# Redesigning a Small Protein Binder for a NUDIX Domain

The target is a NUDIX domain-containing protein from *Candidatus Aenigmatarchaeota* archaeon, and the binder is a small protein of 67 residues.

Target sequence: MKIPRIVASVILKKENKILLVKEVLEDFNEHWIFPGGGVDFGETIFDAAKREVKEEIGLDIEIKEFLGFKEAIFPKYDYHTLIFFFMAEPLNNKIIKSDKILDARYFTKEEIKNLKLVQSAEWILEDVYKKGILG

Starting binder: MTRKEKLFELFEYFLEDLKEENPNISDDEVFEEMISIFSDGGGDNGELFSKDTRKVWEEFLEERRKQ

The predicted pose of the binder on its target:
């Protein structure tokens, strides 16, 4: 049995929009997801969030709030992920996509309604909307 | 187990599980739900679903139909 994977996921807000990305993975390239990734051994989850956003889209961020966590647990298939969600703001504006990122864009609340999202993104956005983060 | 064999096992699991919950769920809806769940992990979990997963799913459905 493998150990759980811990993921830092970042809801990056600018001017009532949030940033979503598409990854280049062939079977997942139609879904939008929040930028983020696995926590490396020896770093804090906050350092992981900052590192992953910088690596994926070239943005430095300031973490403002912890929004919650979600688990996806399928031990039969060696899949166990714990996803922590942070609200953050960008410290610079130029998006520079890594080779792993097909697209990265800011969306308004209305625009997000038309996107195909991964399950965890749909889940946390309900709380984001209830809190009025996007107006 | 090969990647294809592992995918067939997983496909069988989700097909049976989701249709039990919703007997009217379409095959396409089962596939999309599965992809949506496993897309969050990235990294090593993405290797199972890294390419041609839709093609393998269609092969799986064809093989089930013959039975």
């Amino acid at each position: 049995m493998k150990i759980p994977r811990i993921v830092a996921s970042v809801i990056l807000k600018k001017e009532n929009k949030i940033l979503l990305v598409k990854e280049v993975l062939e079977d997942f390239n139609e879904h939008w997801i929040f930028p983020g990734g696995g926590v490396d051994f020896g770093e804090t989850i906050f350092d992981a969030a900052k590192r992953e956003v910088k690596e994926e889209i070239g943005l430095d961020i300031e973490i403002k709030e912890f929004l919650g966590f979600k688990e996806a647990i399928f031990p039969k298939y060696d899949y166990h992920t714990l996803i922590f969600f942070f609200m953050a703001e960008p410290l610079n504006n130029k998006i520079i996509k890594s080779d792993k990122i097909l697209d990265a864009r800011y969306f308004t609340k209305e625009e997000i309604k038309n996107l195909k999202l991964v399950q965890s993104a749909e889940w946390i956005l309900e709380d984001v909307y209830k809190k009025g983060i996007l107006g | 187990m090969t990647r294809k064999e592992k995918l067939f096992e997983l496909f069988e699991y989700f097909l049976e599980d989701l249709k039990e919950e919703n007997p009217n769920i379409s095959d396409d809806e089962v596939f999309e739900e599965m992809i949506s769940i496993f897309s969050d992990g990235g990294g090593d979990n993405g290797e199972l679903f890294s390419k041609d997963t839709r093609k393998v799913w269609e092969e799986f459905l064809e093989e089930r139909r013959k039975q």

Every structure and every binding outcome described here was computed from modelled complexes of the two proteins; nothing was measured.

## Trial 1: F38G

Phe38 sits on the binder's second helix, where its ring lay against the target's Phe74 and Tyr79. The substitution to glycine removed the whole side chain.

Summary for F38G: a predicted setback. The starting design remained the current lead. The model did not settle on a trustworthy arrangement for the complex, so there are no new contacts to read. The likely reason is the loss of a large nonpolar side chain facing two aromatic target residues.

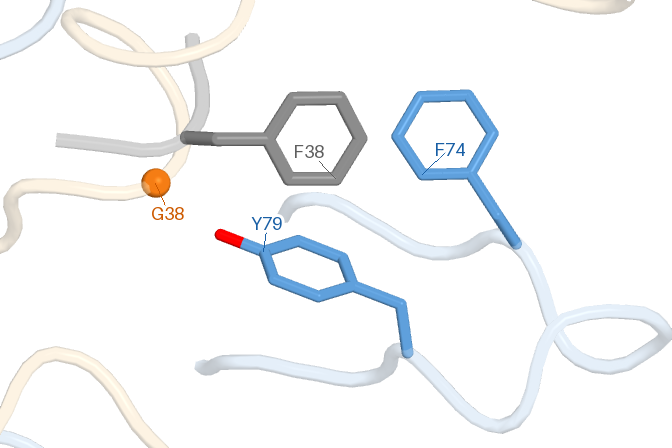
Close-up of F38G beside the target's Phe74 and Tyr79, with the old side chain in gray, the new one in orange and the target's residues in blue. These views use one predicted model apiece and draw its polar contacts as dashes; the description keeps to bonds found in a majority of the models.

## Trial 2: L10M

Leu10, on the binder's first helix, rested against the target's Tyr77. Methionine is also nonpolar, but longer and more flexible.

The L10M variant will presumably show predicted binding on par with the current lead, which stayed in place. Met10 kept the contact with Tyr77, while the modelled pose shifted around it: the binder's Phe14 moved from Phe74 to Tyr77, and Ile35 and Ser39 both lost Phe28. One nonpolar side chain replacing another probably accounts for the small effect.

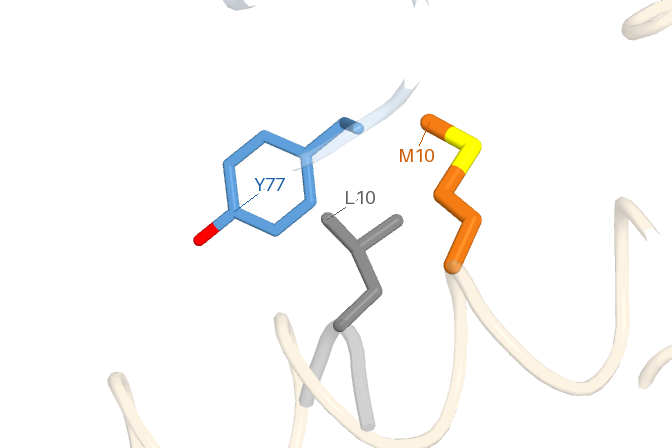
Close-up of L10M beside the target's Tyr77.

## Trial 3: I35K

Ile35, on the second helix, was in contact with the target's Phe28. Lysine put a positive charge at the end of a long chain in its place.

I35K is expected to weaken binding, so the current lead was unchanged. Again the model gave no dependable placement of the binder, and the fate of the contact is unknown. A plausible cause is that a charged group is a poor substitute for a nonpolar one next to an aromatic ring.

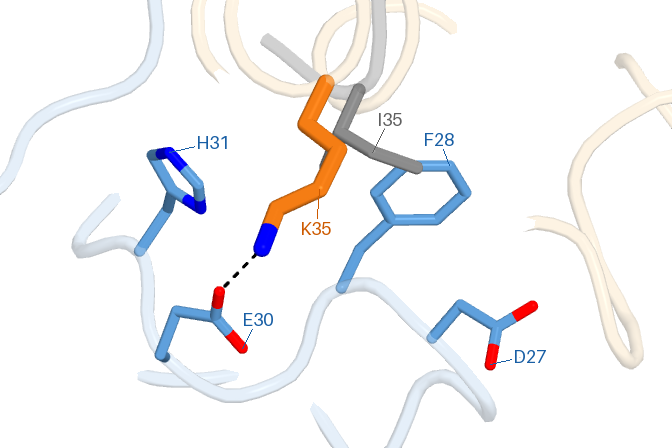
Close-up of I35K with the target's Asp27, Phe28, Glu30 and His31.

## Trial 4: F38Y

This trial returned to Phe38 and its contacts with the target's Phe74 and Tyr79. Tyrosine keeps the aromatic ring and adds a single hydroxyl group.

Summary for F38Y: another setback, by prediction, and the lead kept its phenylalanine. No reliable pose emerged here either. Since the ring was retained, the added polar hydroxyl is the likely problem, perhaps because it fits poorly in a largely nonpolar setting.

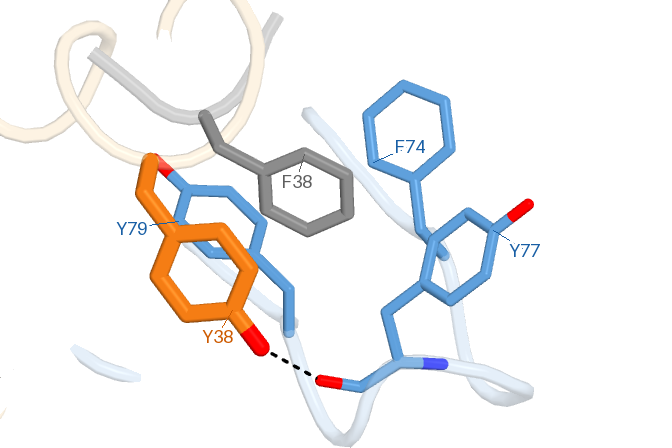
Close-up of F38Y with the target's Phe74, Tyr77 and Tyr79.

## Trial 5: I35V and S39W

Two substitutions came together. Ile35 on the second helix and Ser39 in the loop just after it both touched the target's Phe28. The first became the slightly smaller valine, the second the much larger tryptophan.

The I35V and S39W variant is predicted to show stronger binding than the current lead, and both substitutions were carried forward. In the shifted pose, Val35 met the target's Leu25 and His31. Trp39 lay against Glu23 and Leu25 and formed a hydrogen bond with Glu23. Elsewhere, the binder's Asp40 gained a salt bridge with Arg5. The added nonpolar surface of tryptophan may have helped, but this trial cannot divide the credit between the two.

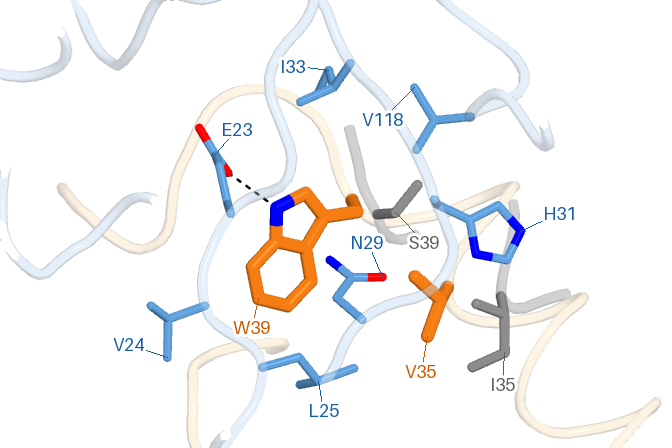
Close-up of S39W and I35V with the target's Glu23, Val24, Leu25, Asn29, His31, Ile33 and Val118.

## Trial 6: E47S

Glu47, in the long loop before the third helix, lay against the target's Arg5. Serine is shorter and carries no charge.

E47S is expected to improve binding, and Ser47 joined the current lead. The contact with Arg5 shrank to almost nothing, while the binder's Arg54 gained a hydrogen bond to the backbone of the target's Phe28. The contacts do not fully explain the gain, because losing an acid beside an arginine would ordinarily seem unhelpful.

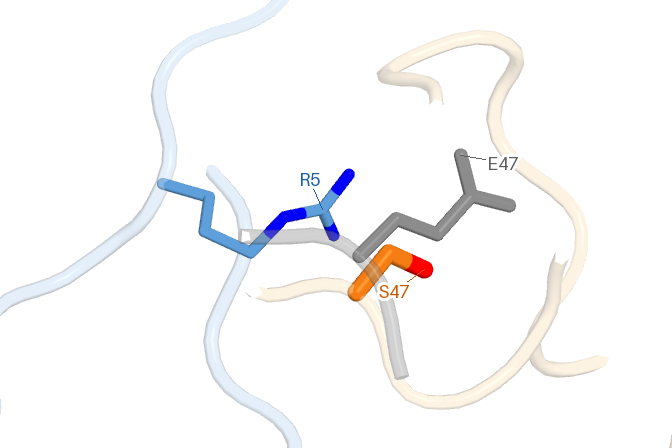
Close-up of E47S beside the target's Arg5.

## Trial 7: S36Q

Ser36, on the second helix, was joined to the target's Gln119 by a backbone-to-backbone hydrogen bond. Glutamine is longer, with a larger polar group.

Summary for S36Q: a large predicted setback, leaving the lead with Ser36. The backbone bond survived, and Gln36 even added contacts with His31 and Gln119 and a hydrogen bond to Glu122. Arg54 lost its bond to Phe28's backbone. More contacts did not mean a better prediction here; the extra bulk may be costly at this position.

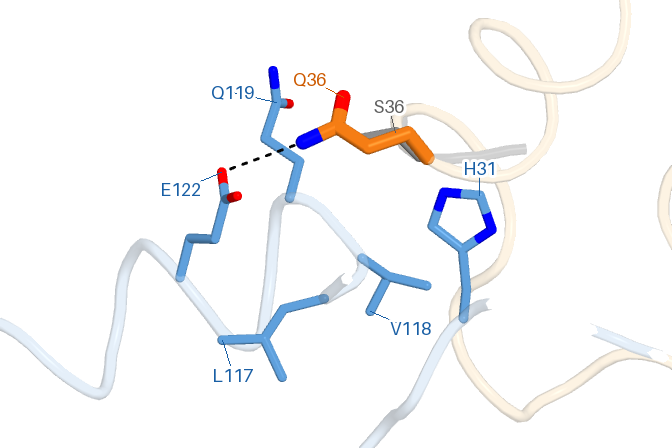
Close-up of S36Q with the target's His31, Leu117, Val118, Gln119 and Glu122.

## Trial 8: S47E and K55R

One substitution restored glutamate at loop position 47, where Ser47 only grazed the target's Arg5. The other replaced Lys55, on the third helix and at the fringe of Glu26, with arginine, which is also positively charged.

The S47E and K55R variant is predicted to show far weaker binding than the current lead, which was kept. Both new side chains made only marginal contact with the same target residues. Nearby, Lys51 lost Val24, and Arg54 lost Leu25 and Glu26. The result agrees with the earlier predicted gain from removing Glu47, but the pairing leaves the share of each substitution open.

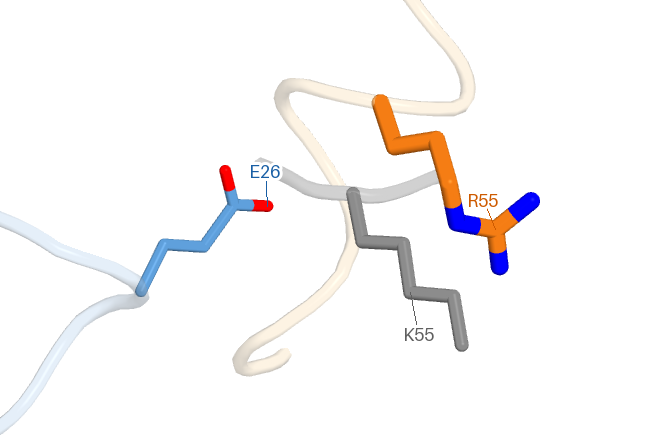
Close-up of K55R beside the target's Glu26.

## Trial 9: W39S

Trp39, in the loop after the second helix, touched the target's Glu23, Leu25 and Val118 and held a hydrogen bond to Glu23. This substitution put the original serine back while Val35 stayed.

W39S is expected to weaken binding greatly, so Trp39 stayed in the lead. Ser39 kept only Val118. The probable reason is the loss of a large aromatic surface, along with the hydrogen bond. The trial also isolates Trp39 as important in the presence of Val35.

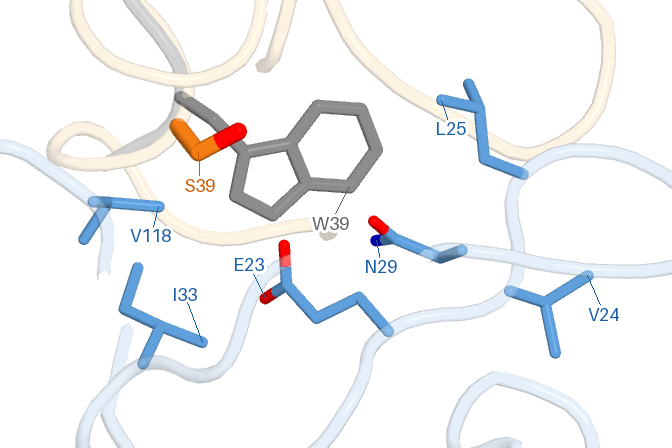
Close-up of W39S with the target's Glu23, Val24, Leu25, Asn29, Ile33 and Val118.

## Trial 10: Y13D

Tyr13, on the first helix, rested against the target's Lys76 and Tyr77. Aspartate is much smaller and negatively charged.

Summary for Y13D: a predicted improvement, and Asp13 entered the current lead. It kept contact with Tyr77 but not Lys76, and Arg54 lost its hydrogen bond to Phe28's backbone. The listed contacts, fewer than before, do not explain the gain.

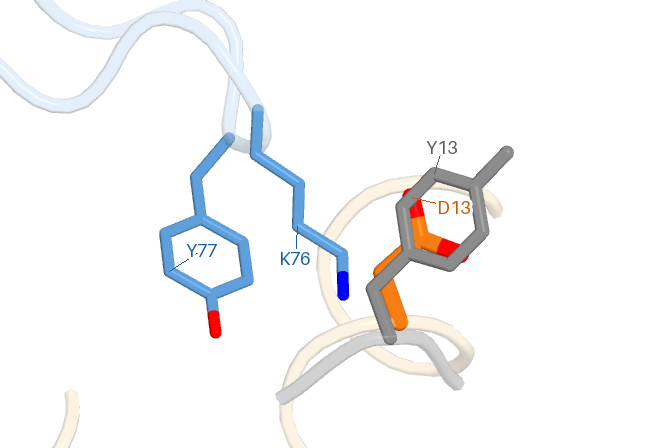
Close-up of Y13D with the target's Lys76 and Tyr77.

## Trial 11: D13H and K51A

Asp13 on the first helix touched the target's Tyr77. Lys51, in the loop leading to the third helix, touched Val24 and shared a backbone-to-backbone hydrogen bond with Glu26. They became histidine and alanine.

The D13H and K51A variant is predicted to bind about as well as the current lead, which was retained. His13 kept Tyr77 and gained a hydrogen bond to the backbone of Lys76. Ala51 preserved both of Lys51's interactions, which suggests that the long charged chain added little there. As the two changes were paired, small opposing effects could be hidden.

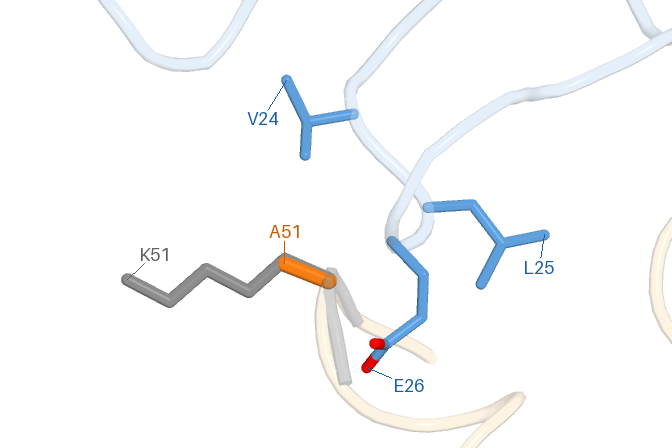
Close-up of K51A with the target's Val24, Leu25 and Glu26.

## Trial 12: G43L

Gly43 lies in the binder's glycine-rich loop and had no steady contact with the target. Leucine added a bulky nonpolar side chain.

G43L is expected to weaken binding by a wide margin, and Gly43 was kept. Leu43 reached the target's Lys100, but the binder's Ser36 lost His31. A new contact clearly did not rescue the prediction; the added bulk may have disturbed the loop.

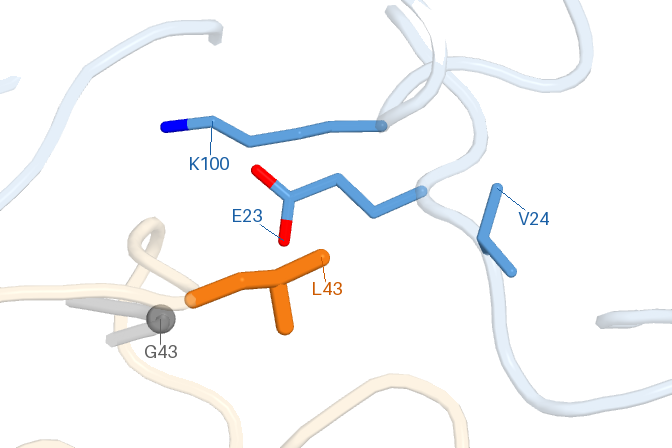
Close-up of G43L with the target's Glu23, Val24 and Lys100.

## Trial 13: F14E

Phe14, on the first helix, lay against the target's Tyr77. Glutamate replaced its aromatic ring with a flexible, negatively charged chain.

Summary for F14E: a predicted neutral change, with Phe14 kept in the lead. Glu14 made no lasting contact. Around it, the binder's Lys6 picked up Tyr77 and Asp78, and Asp13 formed a salt bridge with Lys76 as Asp17 lost its own. These exchanges may have offset the loss of the ring.

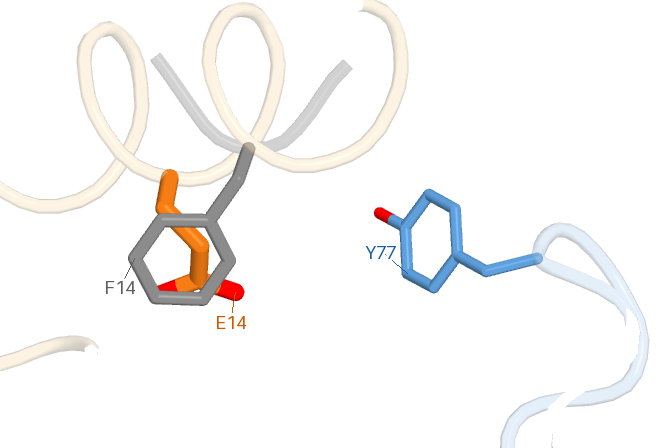
Close-up of F14E beside the target's Tyr77.

## Trial 14: I37G and D44E

Ile37, on the second helix, touched the target's Phe74 and Gln119. Asp44, in the glycine-rich loop, had no steady contact. They became glycine and glutamate.

The I37G and D44E variant is predicted to show much weaker binding than the current lead, which held. Gly37 was left with only faint contact, and Glu44 still had none. Losing the nonpolar side chain at position 37 is the likelier cause, though the pairing prevents a firm assignment.

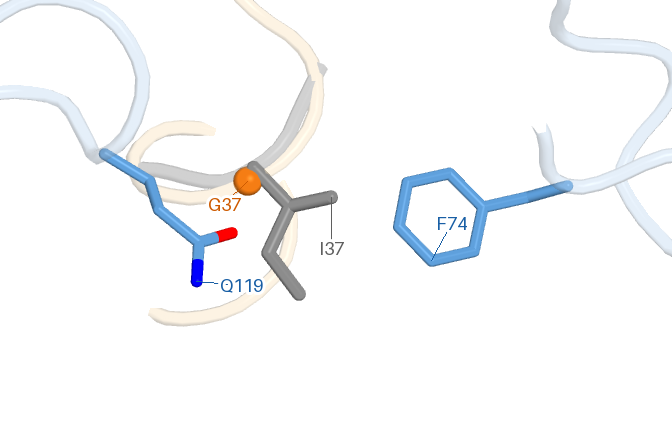
Close-up of I37G with the target's Phe74 and Gln119.

## Trial 15: G42A and R54Y

Gly42, in the loop, only skimmed the target's Arg5, Val7, Gly37 and Gly38. Arg54, on the third helix, lay against Leu25 and Phe28. They became alanine and tyrosine.

G42A and R54Y together are expected to weaken binding severely, so neither was adopted. Ala42 made the same faint contacts as before, while Tyr54 kept Phe28 and lost Leu25. Lys51 also lost its backbone bond to Glu26. Either change could be responsible, and the contacts do not settle which.

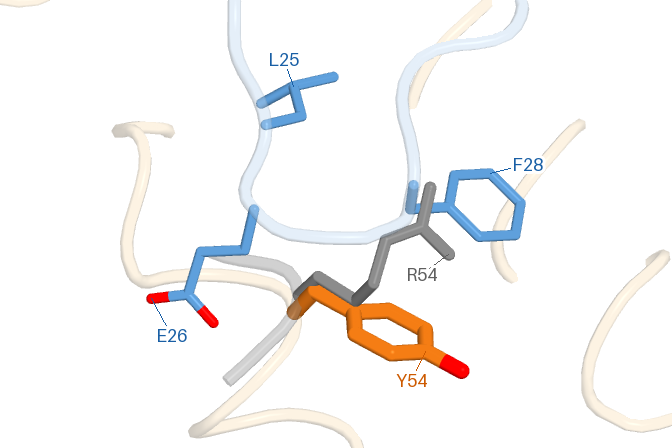
Close-up of R54Y with the target's Leu25, Glu26 and Phe28.

## Trial 16: G41V

Gly41, at the start of the same loop, lightly brushed the target's Glu23, Ile33, Gly36, Gly37 and Gly38. Valine added a branched side chain.

Summary for G41V: a large predicted setback, and Gly41 stayed. Val41 pressed against Gly37, while Ser36 lost His31 and Asp40 lost Thr81. The likely reason is size, as there seems to be little room for a side chain this close to the target.

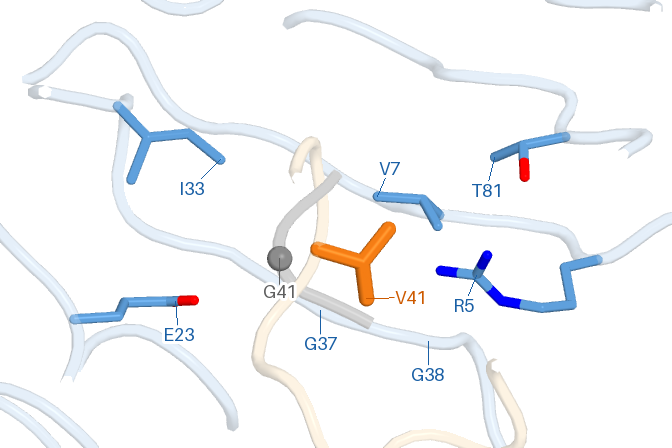
Close-up of G41V with the target's Arg5, Val7, Glu23, Ile33, Gly37, Gly38 and Thr81.

## Trial 17: E9L

Glu9, on the first helix, had no steady contact with the target. Leucine replaced its charge with a nonpolar side chain.

The E9L variant is predicted to show stronger binding than the current lead, and Leu9 was carried forward. It settled against the target's Lys76 and Tyr77. The binder's Lys6 also gained contact with Tyr77 and a salt bridge with Asp78, while Asp17 lost its interactions with Lys76 and Tyr77. New nonpolar contact with Tyr77 is a reasonable explanation.

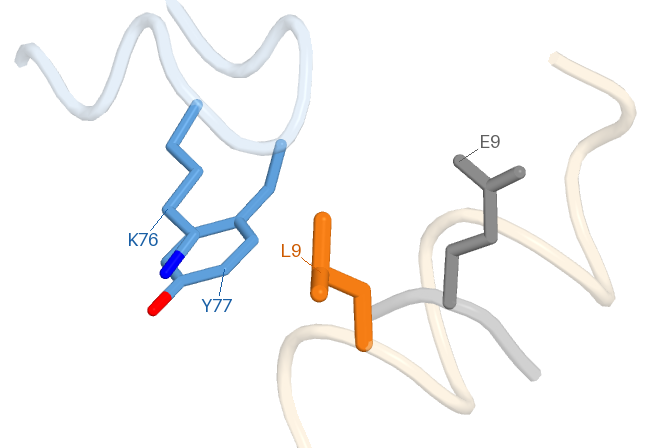
Close-up of E9L with the target's Lys76 and Tyr77.

## The resulting design

The best design overall carries E9L, Y13D, I35V, S39W and E47S, and its predicted binding is far stronger than that of the starting binder.

Final binder: MTRKEKLFLLFEDFLEDLKEENPNISDDEVFEEMVSIFWDGGGDNGSLFSKDTRKVWEEFLEERRKQ

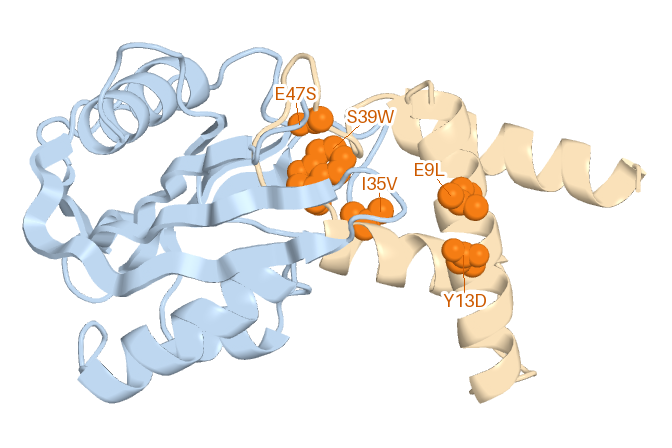
The whole final complex, with the target in pale blue, the binder in pale orange and the side chains that differ from the start shown as orange spheres.

## What this target wants from a binder

The predictions favor a largely nonpolar second helix. Position 38 wants phenylalanine, since both glycine and tyrosine did worse against the target's Phe74 and Tyr79. Position 35 suits isoleucine or valine rather than lysine, though valine was tested only together with S39W. Isoleucine at 37 also appears valuable, though its only test was paired with D44E. Serine at 36 is favored over the longer glutamine.

Just beyond that helix, tryptophan at 39 is strongly favored, reaching the target's Glu23, Leu25 and Val118. The loop that follows should stay slim: glycine is preferred at 41 and 43, while the case for glycine at 42 is clouded by the accompanying R54Y. At 47, serine is favored over glutamate, for reasons the contacts leave unclear.

The first helix is more forgiving. Leucine at 9 and either leucine or methionine at 10 suit the target's Tyr77. Position 13 favors aspartate over tyrosine, with histidine seemingly tolerated, and position 14 accepts phenylalanine or glutamate. The things to avoid are a positive charge at 35, lost nonpolar surface at 38 and 39, and bulk in the glycine loop, even when it brings a new contact.